Designing a nanobody against the Fe-S cluster assembly protein HesB

A phenylalanine on a β-strand marked this site on HesB, from a Streptosporangiales bacterium. The starting nanobody gathered CDR1 and CDR2 around that residue, while CDR3 formed backbone hydrogen bonds with the target's strands.

Target sequence: MLALTDNAVSVIRQLASTTETPETTGVRIATSDEETLSLALAPEATDGDQVVENQGARVYLAGDAATLLNDRTLDAAVEEDGSVQFFVAPDAPETPQEG

Starting nanobody: QVQLQESGGGLVQAGGSLRLSCAASGSISSIDAMGWYRQAPGKEREFVATILPSGNIYYADSVKGRFTISRDNAKNTVYLQMNSLKPEDTAVYYCAVEKGVTYPGGGGYHYWGQGTQVTVSS

A model of the two together, with the target as the first chain:
């Protein structure tokens, strides 16, 4: 199952709450080009999605993304222009968190 | 384009230390992840260490406690301090810059250096 860092949780919650969106809103991750990821807000899970929820942050994983990201860790960073980037760590989280 | 230049590799006896450096240039910013991978002959390239823009640091289990990654954002340079080296650490070490997956959208680009040989003799 995909793990979320505290940064990822915070960013996902912020993204889901910046508009009047359903309480089930989360970030959906799918593969777009075999092993390239695509991310977008989704108001709810699509049939067959794996649901990852941590402290109010929701991630919906399409089937191929769920396989690819299994036992990985999702982290996040915000660029100077306000855009968000996500990083997938190759192993389980074992690093101290600093915000 | 990102250009990566590794240095600091060499031959060292088991128990010794080496410090690798990698300077990045081109389309690089402080929000890019930087890290190290290695490839021994006949094996797949494996993860060693990465430092993310968040400040989070990840290590492979095989190097945890012996290797330390750090970065100098002003110089766009990442370092790998390798202590207590073992013959199993023998490999070509590659510096990597990772552009994150952009939201909304996608991505996840990696740029690789040419590698620097580290050889640990018993």

Numbering runs sequentially along each chain, without an antibody scheme. All structures and binding outcomes were computed, and none was measured.

1. The first candidate changed Y to F at position 58, T to K at position 102 and H to K at position 110, and it scored above the starting design. Without its hydroxyl, the CDR2 ring at 58 stayed on target A89 and exchanged P93 for T73 and P96. Neither lysine made a firm contact. All three edits were kept, though their contributions could not be separated.

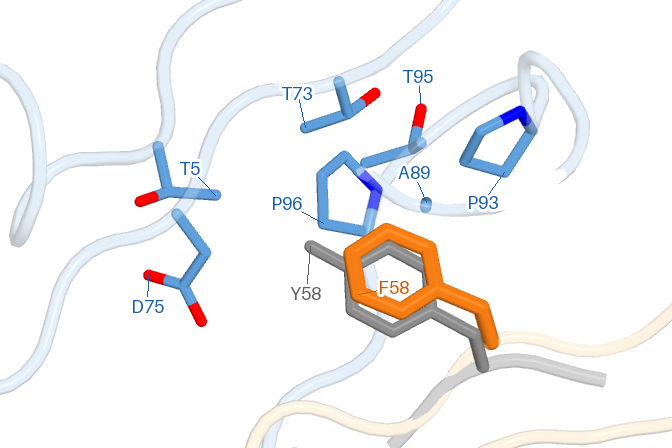
Y to F at position 58, with the old side chain gray, the new one orange and target residues, including T73, A89, P93 and P96, blue. In every panel, a dashed line is a polar contact in that particular model; only those that persist from model to model count as bonds in the text.

2. Changing N to F at position 56 and P to L at position 104 ranked lower than the best design so far. No reliable pose emerged. Binder N56 had hydrogen-bonded to target D75, which a phenyl ring cannot do, while P104 had only grazed target L39. Losing either that bond or proline's rigidity may have hurt.

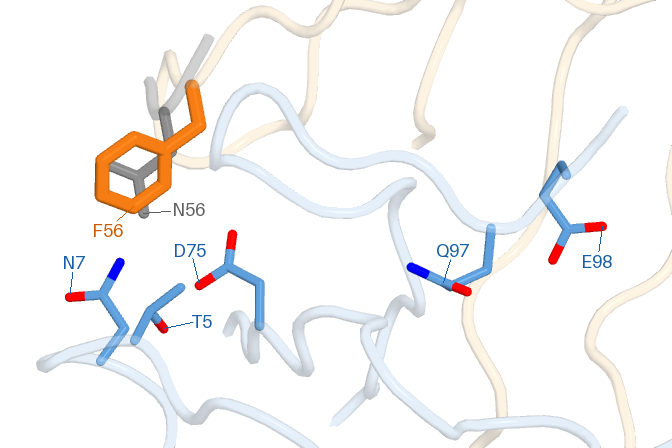
N to F at position 56, with target T5, N7 and D75.

3. With E to R at position 98, computed binding went up, and the edit was kept. The CDR3 glutamate had hardly reached the target, whereas arginine formed a salt bridge with target D91 and a hydrogen bond to the V88 backbone. The pose shifted, and binder Y37 and K110 also engaged D91. Removing a negative charge near that aspartate may have mattered as much as adding a positive one.

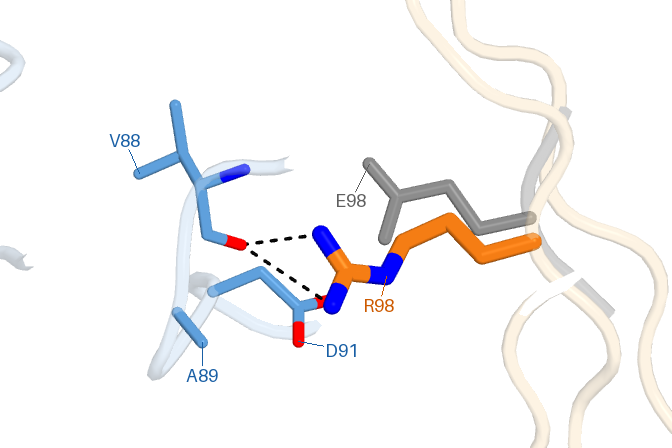
E to R at position 98, with target V88, A89 and D91.

4. The pair L to V at position 52 and G to S at position 106 came out behind in the prediction. Leucine had rested against target D75 and F87, which the shorter valine only brushed, and binder A33 also left F87. Serine's contacts with target S32 and S38 apparently did not compensate.

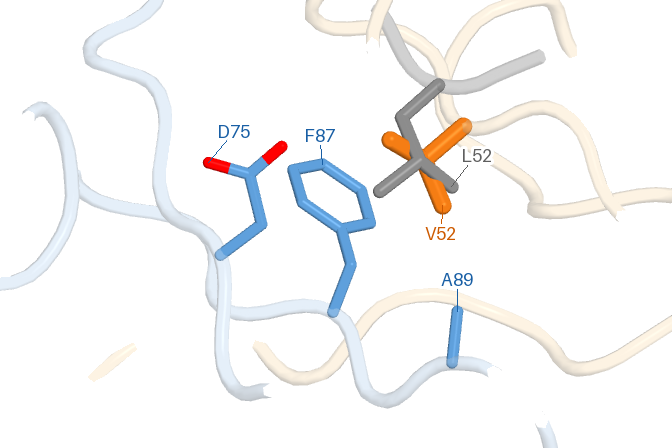
L to V at position 52, with target D75, F87 and A89.

5. Changing I to W at position 31 and V to A at position 101 ranked higher, and both edits were carried forward. In CDR1, tryptophan kept the contact with target E79, added V78 and hydrogen-bonded through its backbone to Q85. Alanine preserved the backbone bond to target F86 and touched L37. The broad indole plausibly helped, but neither edit was tested alone.

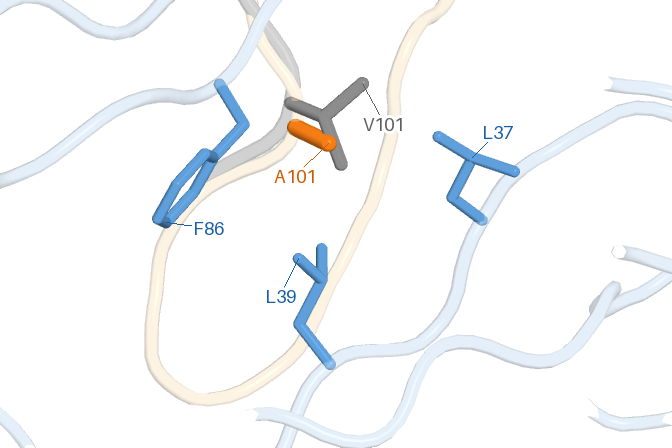
V to A at position 101, with target L37, L39 and F86.

6. Together, K to W at position 102 and K to L at position 110 were computed to be unfavorable. Where lysine had skimmed the surface, tryptophan lodged among hydrophobic target residues, including I29, L69 and L74. However, the pose shifted, and binder residues 37 and 110 lost their bonds to target D91. The new packing seemed insufficient to offset the disruption.

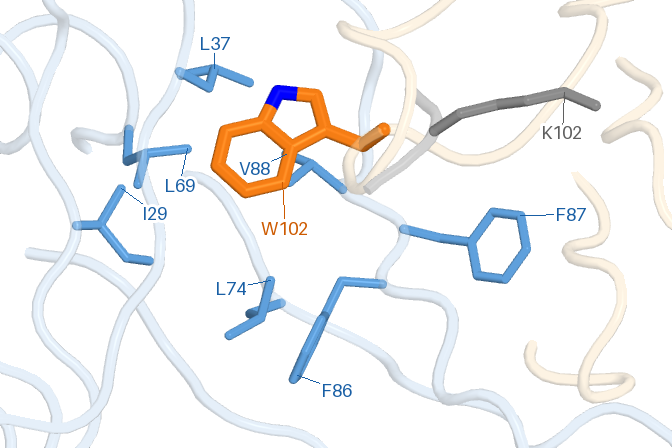
K to W at position 102, with the old binder laid onto the new pose near target I29, L69, L74 and F86.

7. This candidate combined F to Y at position 58, G to L at position 105 and G to E at position 108, and it scored below the best design so far. The ring at 58 kept its partners, but residue 105 lost its backbone bond to target L39, perhaps because leucine cannot adopt all of glycine's conformations. Glutamate bonded to the target V88 backbone, yet brought negative charge to an acidic target.

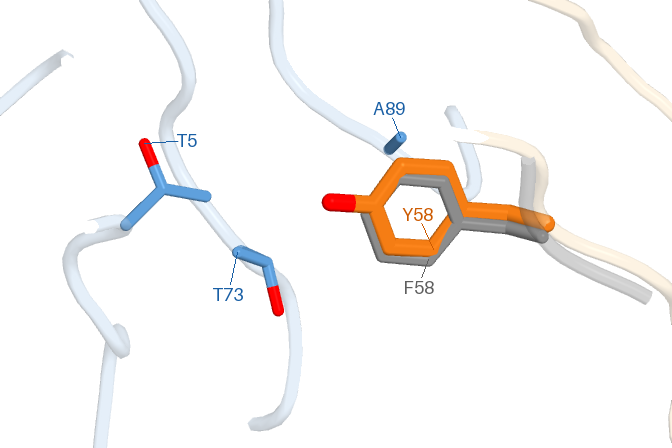
F to Y at position 58, with target T5, T73 and A89.

8. On its own, K to L at position 110 sent computed binding down. The salt bridge to target D91 gave way to a backbone bond with Q97, and binder R98 lost its bond to target V88. This suggested that the lysine's charge was useful here.

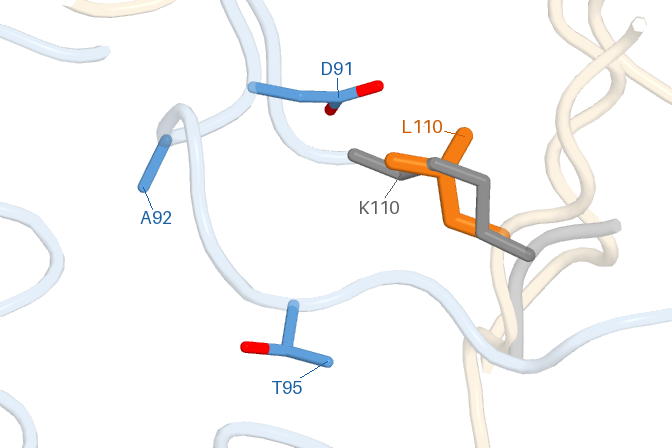
K to L at position 110, with target D91, A92 and T95.

9. The edits A to Y at position 101 and Y to F at position 103 came out ahead in the prediction and were retained. Tyrosine extended the packing at 101 from target L37 to L39 and F86. Phenylalanine stayed in the pocket lined by target L15, L39, A40, L41, V84 and F86, and also reached V27. Fuller coverage of this nonpolar surface probably outweighed the lost backbone bond between binder G107 and target L37.

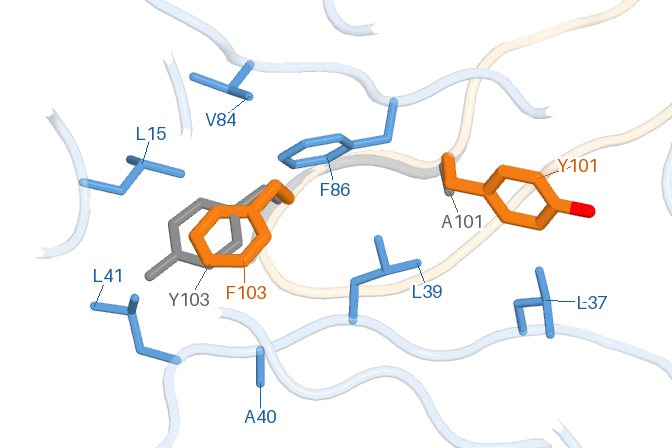
A to Y at position 101 and Y to F at position 103, with target L15, L37, L39, V84 and F86.

10. Changing Y to L at position 101 and F to W at position 103 left the ranking about level, so neither edit was adopted. Both residues kept the same packing partners and backbone bonds, suggesting that this surface accepted more than one set of bulky hydrophobic side chains.

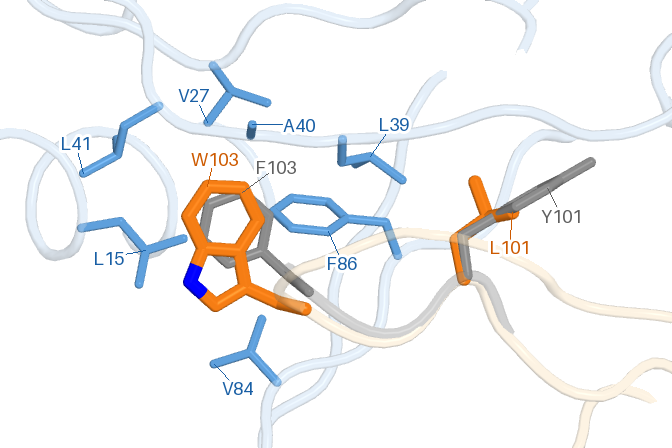
Y to L at position 101 and F to W at position 103, with target L15, V27, L39 and F86.

11. A candidate with P to V at position 53 and R to M at position 98 ranked far lower. Proline had lain against target F87, while valine merely brushed A77. Methionine lost arginine's bonds to target D91 and V88. This candidate alone could not show which loss mattered more.

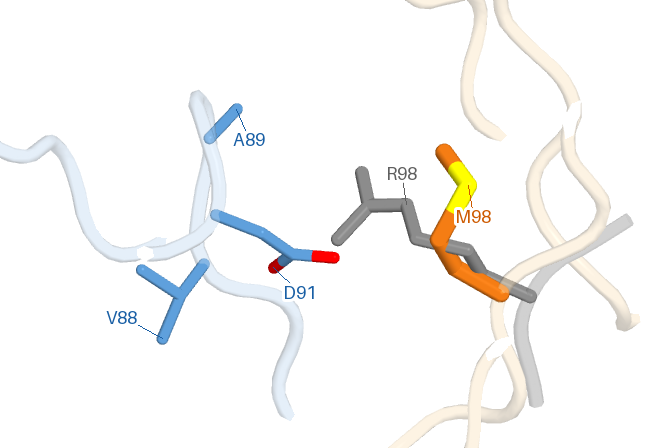
R to M at position 98, with target V88, A89 and D91.

12. Computed binding went down with Y to W at position 101 and G to R at position 108. Tryptophan kept tyrosine's partners and added target V88, and arginine formed a salt bridge to D91 where glycine had made no lasting contact. The contacts did not explain the decline.

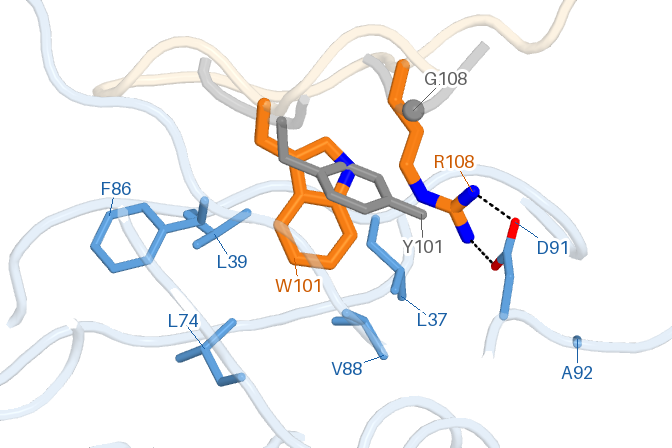
Y to W at position 101 and G to R at position 108, with target L37, L39, F86, V88 and D91.

13. The single edit R to S at position 98 scored about the same as the best design so far, and arginine stayed. Serine gave up the bonds to target D91 and V88, while binder W112 gained one to target E94. By inference, candidate 3 owed much to removing glutamate, and candidate 11 suffered from losing proline or from a poor fit of methionine.

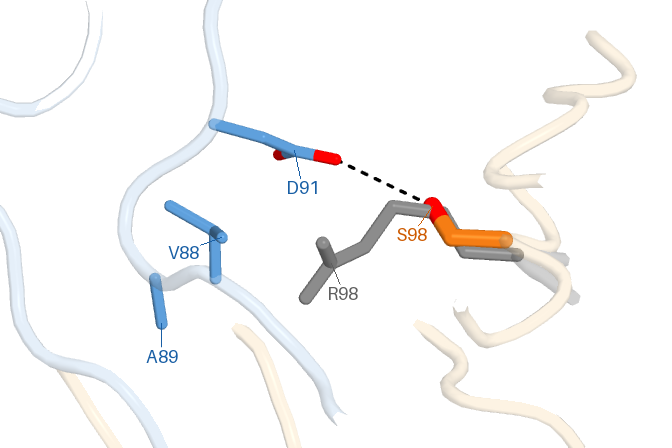
R to S at position 98, with target V88, A89 and D91.

14. Changing G to L at position 105 and Y to G at position 111 came out behind in the prediction. Leucine again lost the backbone bond to target L39. Tyrosine had only grazed target E98, so position 105 was the likelier cause, although a new glycine could also have loosened CDR3.

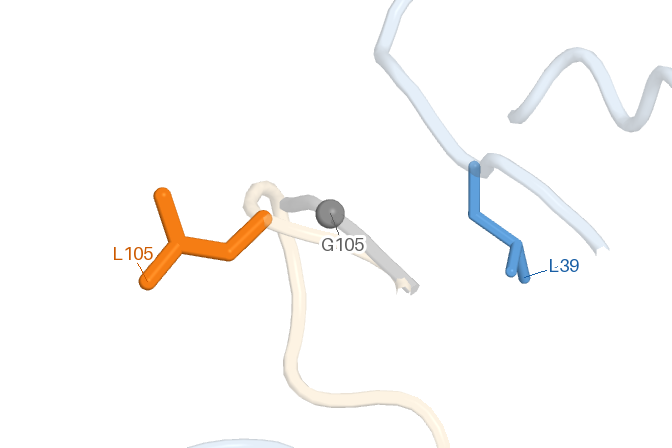
G to L at position 105, with target L39.

15. The edit T to Y at position 50 was computed to be unfavorable. Threonine had scarcely met target A89, whereas tyrosine pressed against A89 and D91. Binder R98 lost its bond to target V88, possibly a sign that the larger side chain crowded this region.

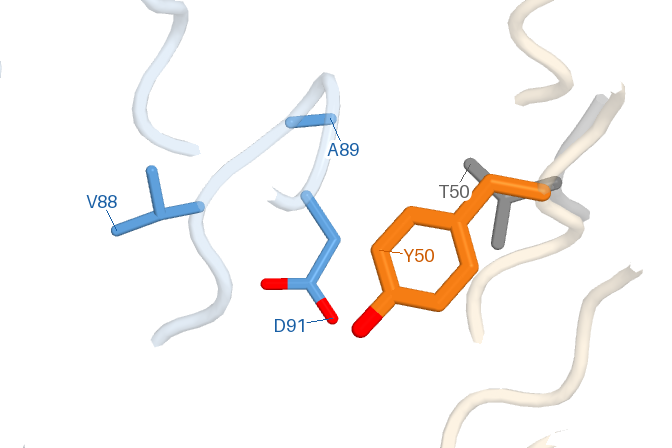
T to Y at position 50, with target V88, A89 and D91.

16. Combining S to N at position 54, N to I at position 56 and K to Q at position 102 scored far below the best design so far. The complex could not be modelled with confidence. Binder S54 and N56 had both hydrogen-bonded to target D75, while K102 made only glancing contact, so disturbing the CDR2 pair was a plausible cause.

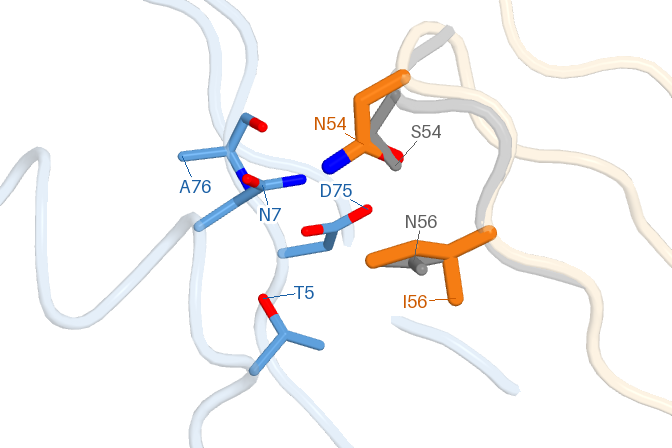
S to N at position 54 and N to I at position 56, laid onto the earlier design's pose near target T5, N7, D75 and A76.

Candidate 9 was the best overall, ranking far higher than the start with a confidently predicted interface. Its accumulated edits gave it W31, F58, R98, Y101, K102, F103 and K110.

Final nanobody: QVQLQESGGGLVQAGGSLRLSCAASGSISSWDAMGWYRQAPGKEREFVATILPSGNIFYADSVKGRFTISRDNAKNTVYLQMNSLKPEDTAVYYCAVRKGYKFPGGGGYKYWGQGTQVTVSS

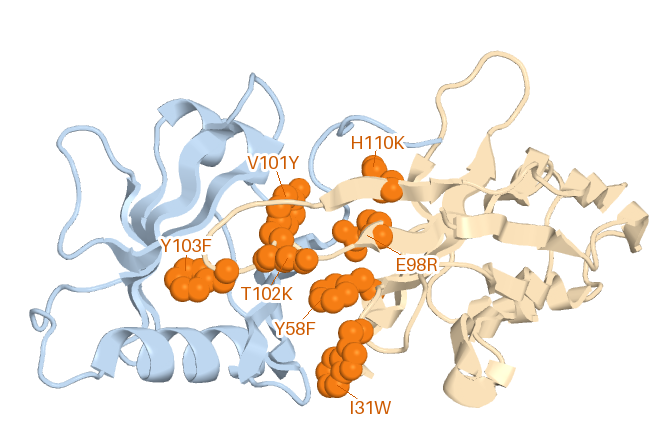
The final complex, with the target pale blue, the binder pale orange and side chains that differ from the start as orange spheres.

The predictions favored a CDR3 that paired its backbone with target L39, V84 and F86 and placed bulky, largely hydrophobic side chains at binder positions 101 and 103. Near target D91, they favored lysine at binder position 110 and no negative charge at 98, where arginine and serine fared alike. Edits made in combination gave less direct support to binder G105 for the loop's shape, W31 for broad packing, L52 and P53 against target F87, and the small hydrogen-bond donors S54 and N56 beside target D75.

The changes to avoid were replacing those CDR2 residues, putting leucine at binder position 105 or 110, and adding a large ring at 50 or, less certainly, at 102. Extra contacts alone did not reliably raise predicted binding.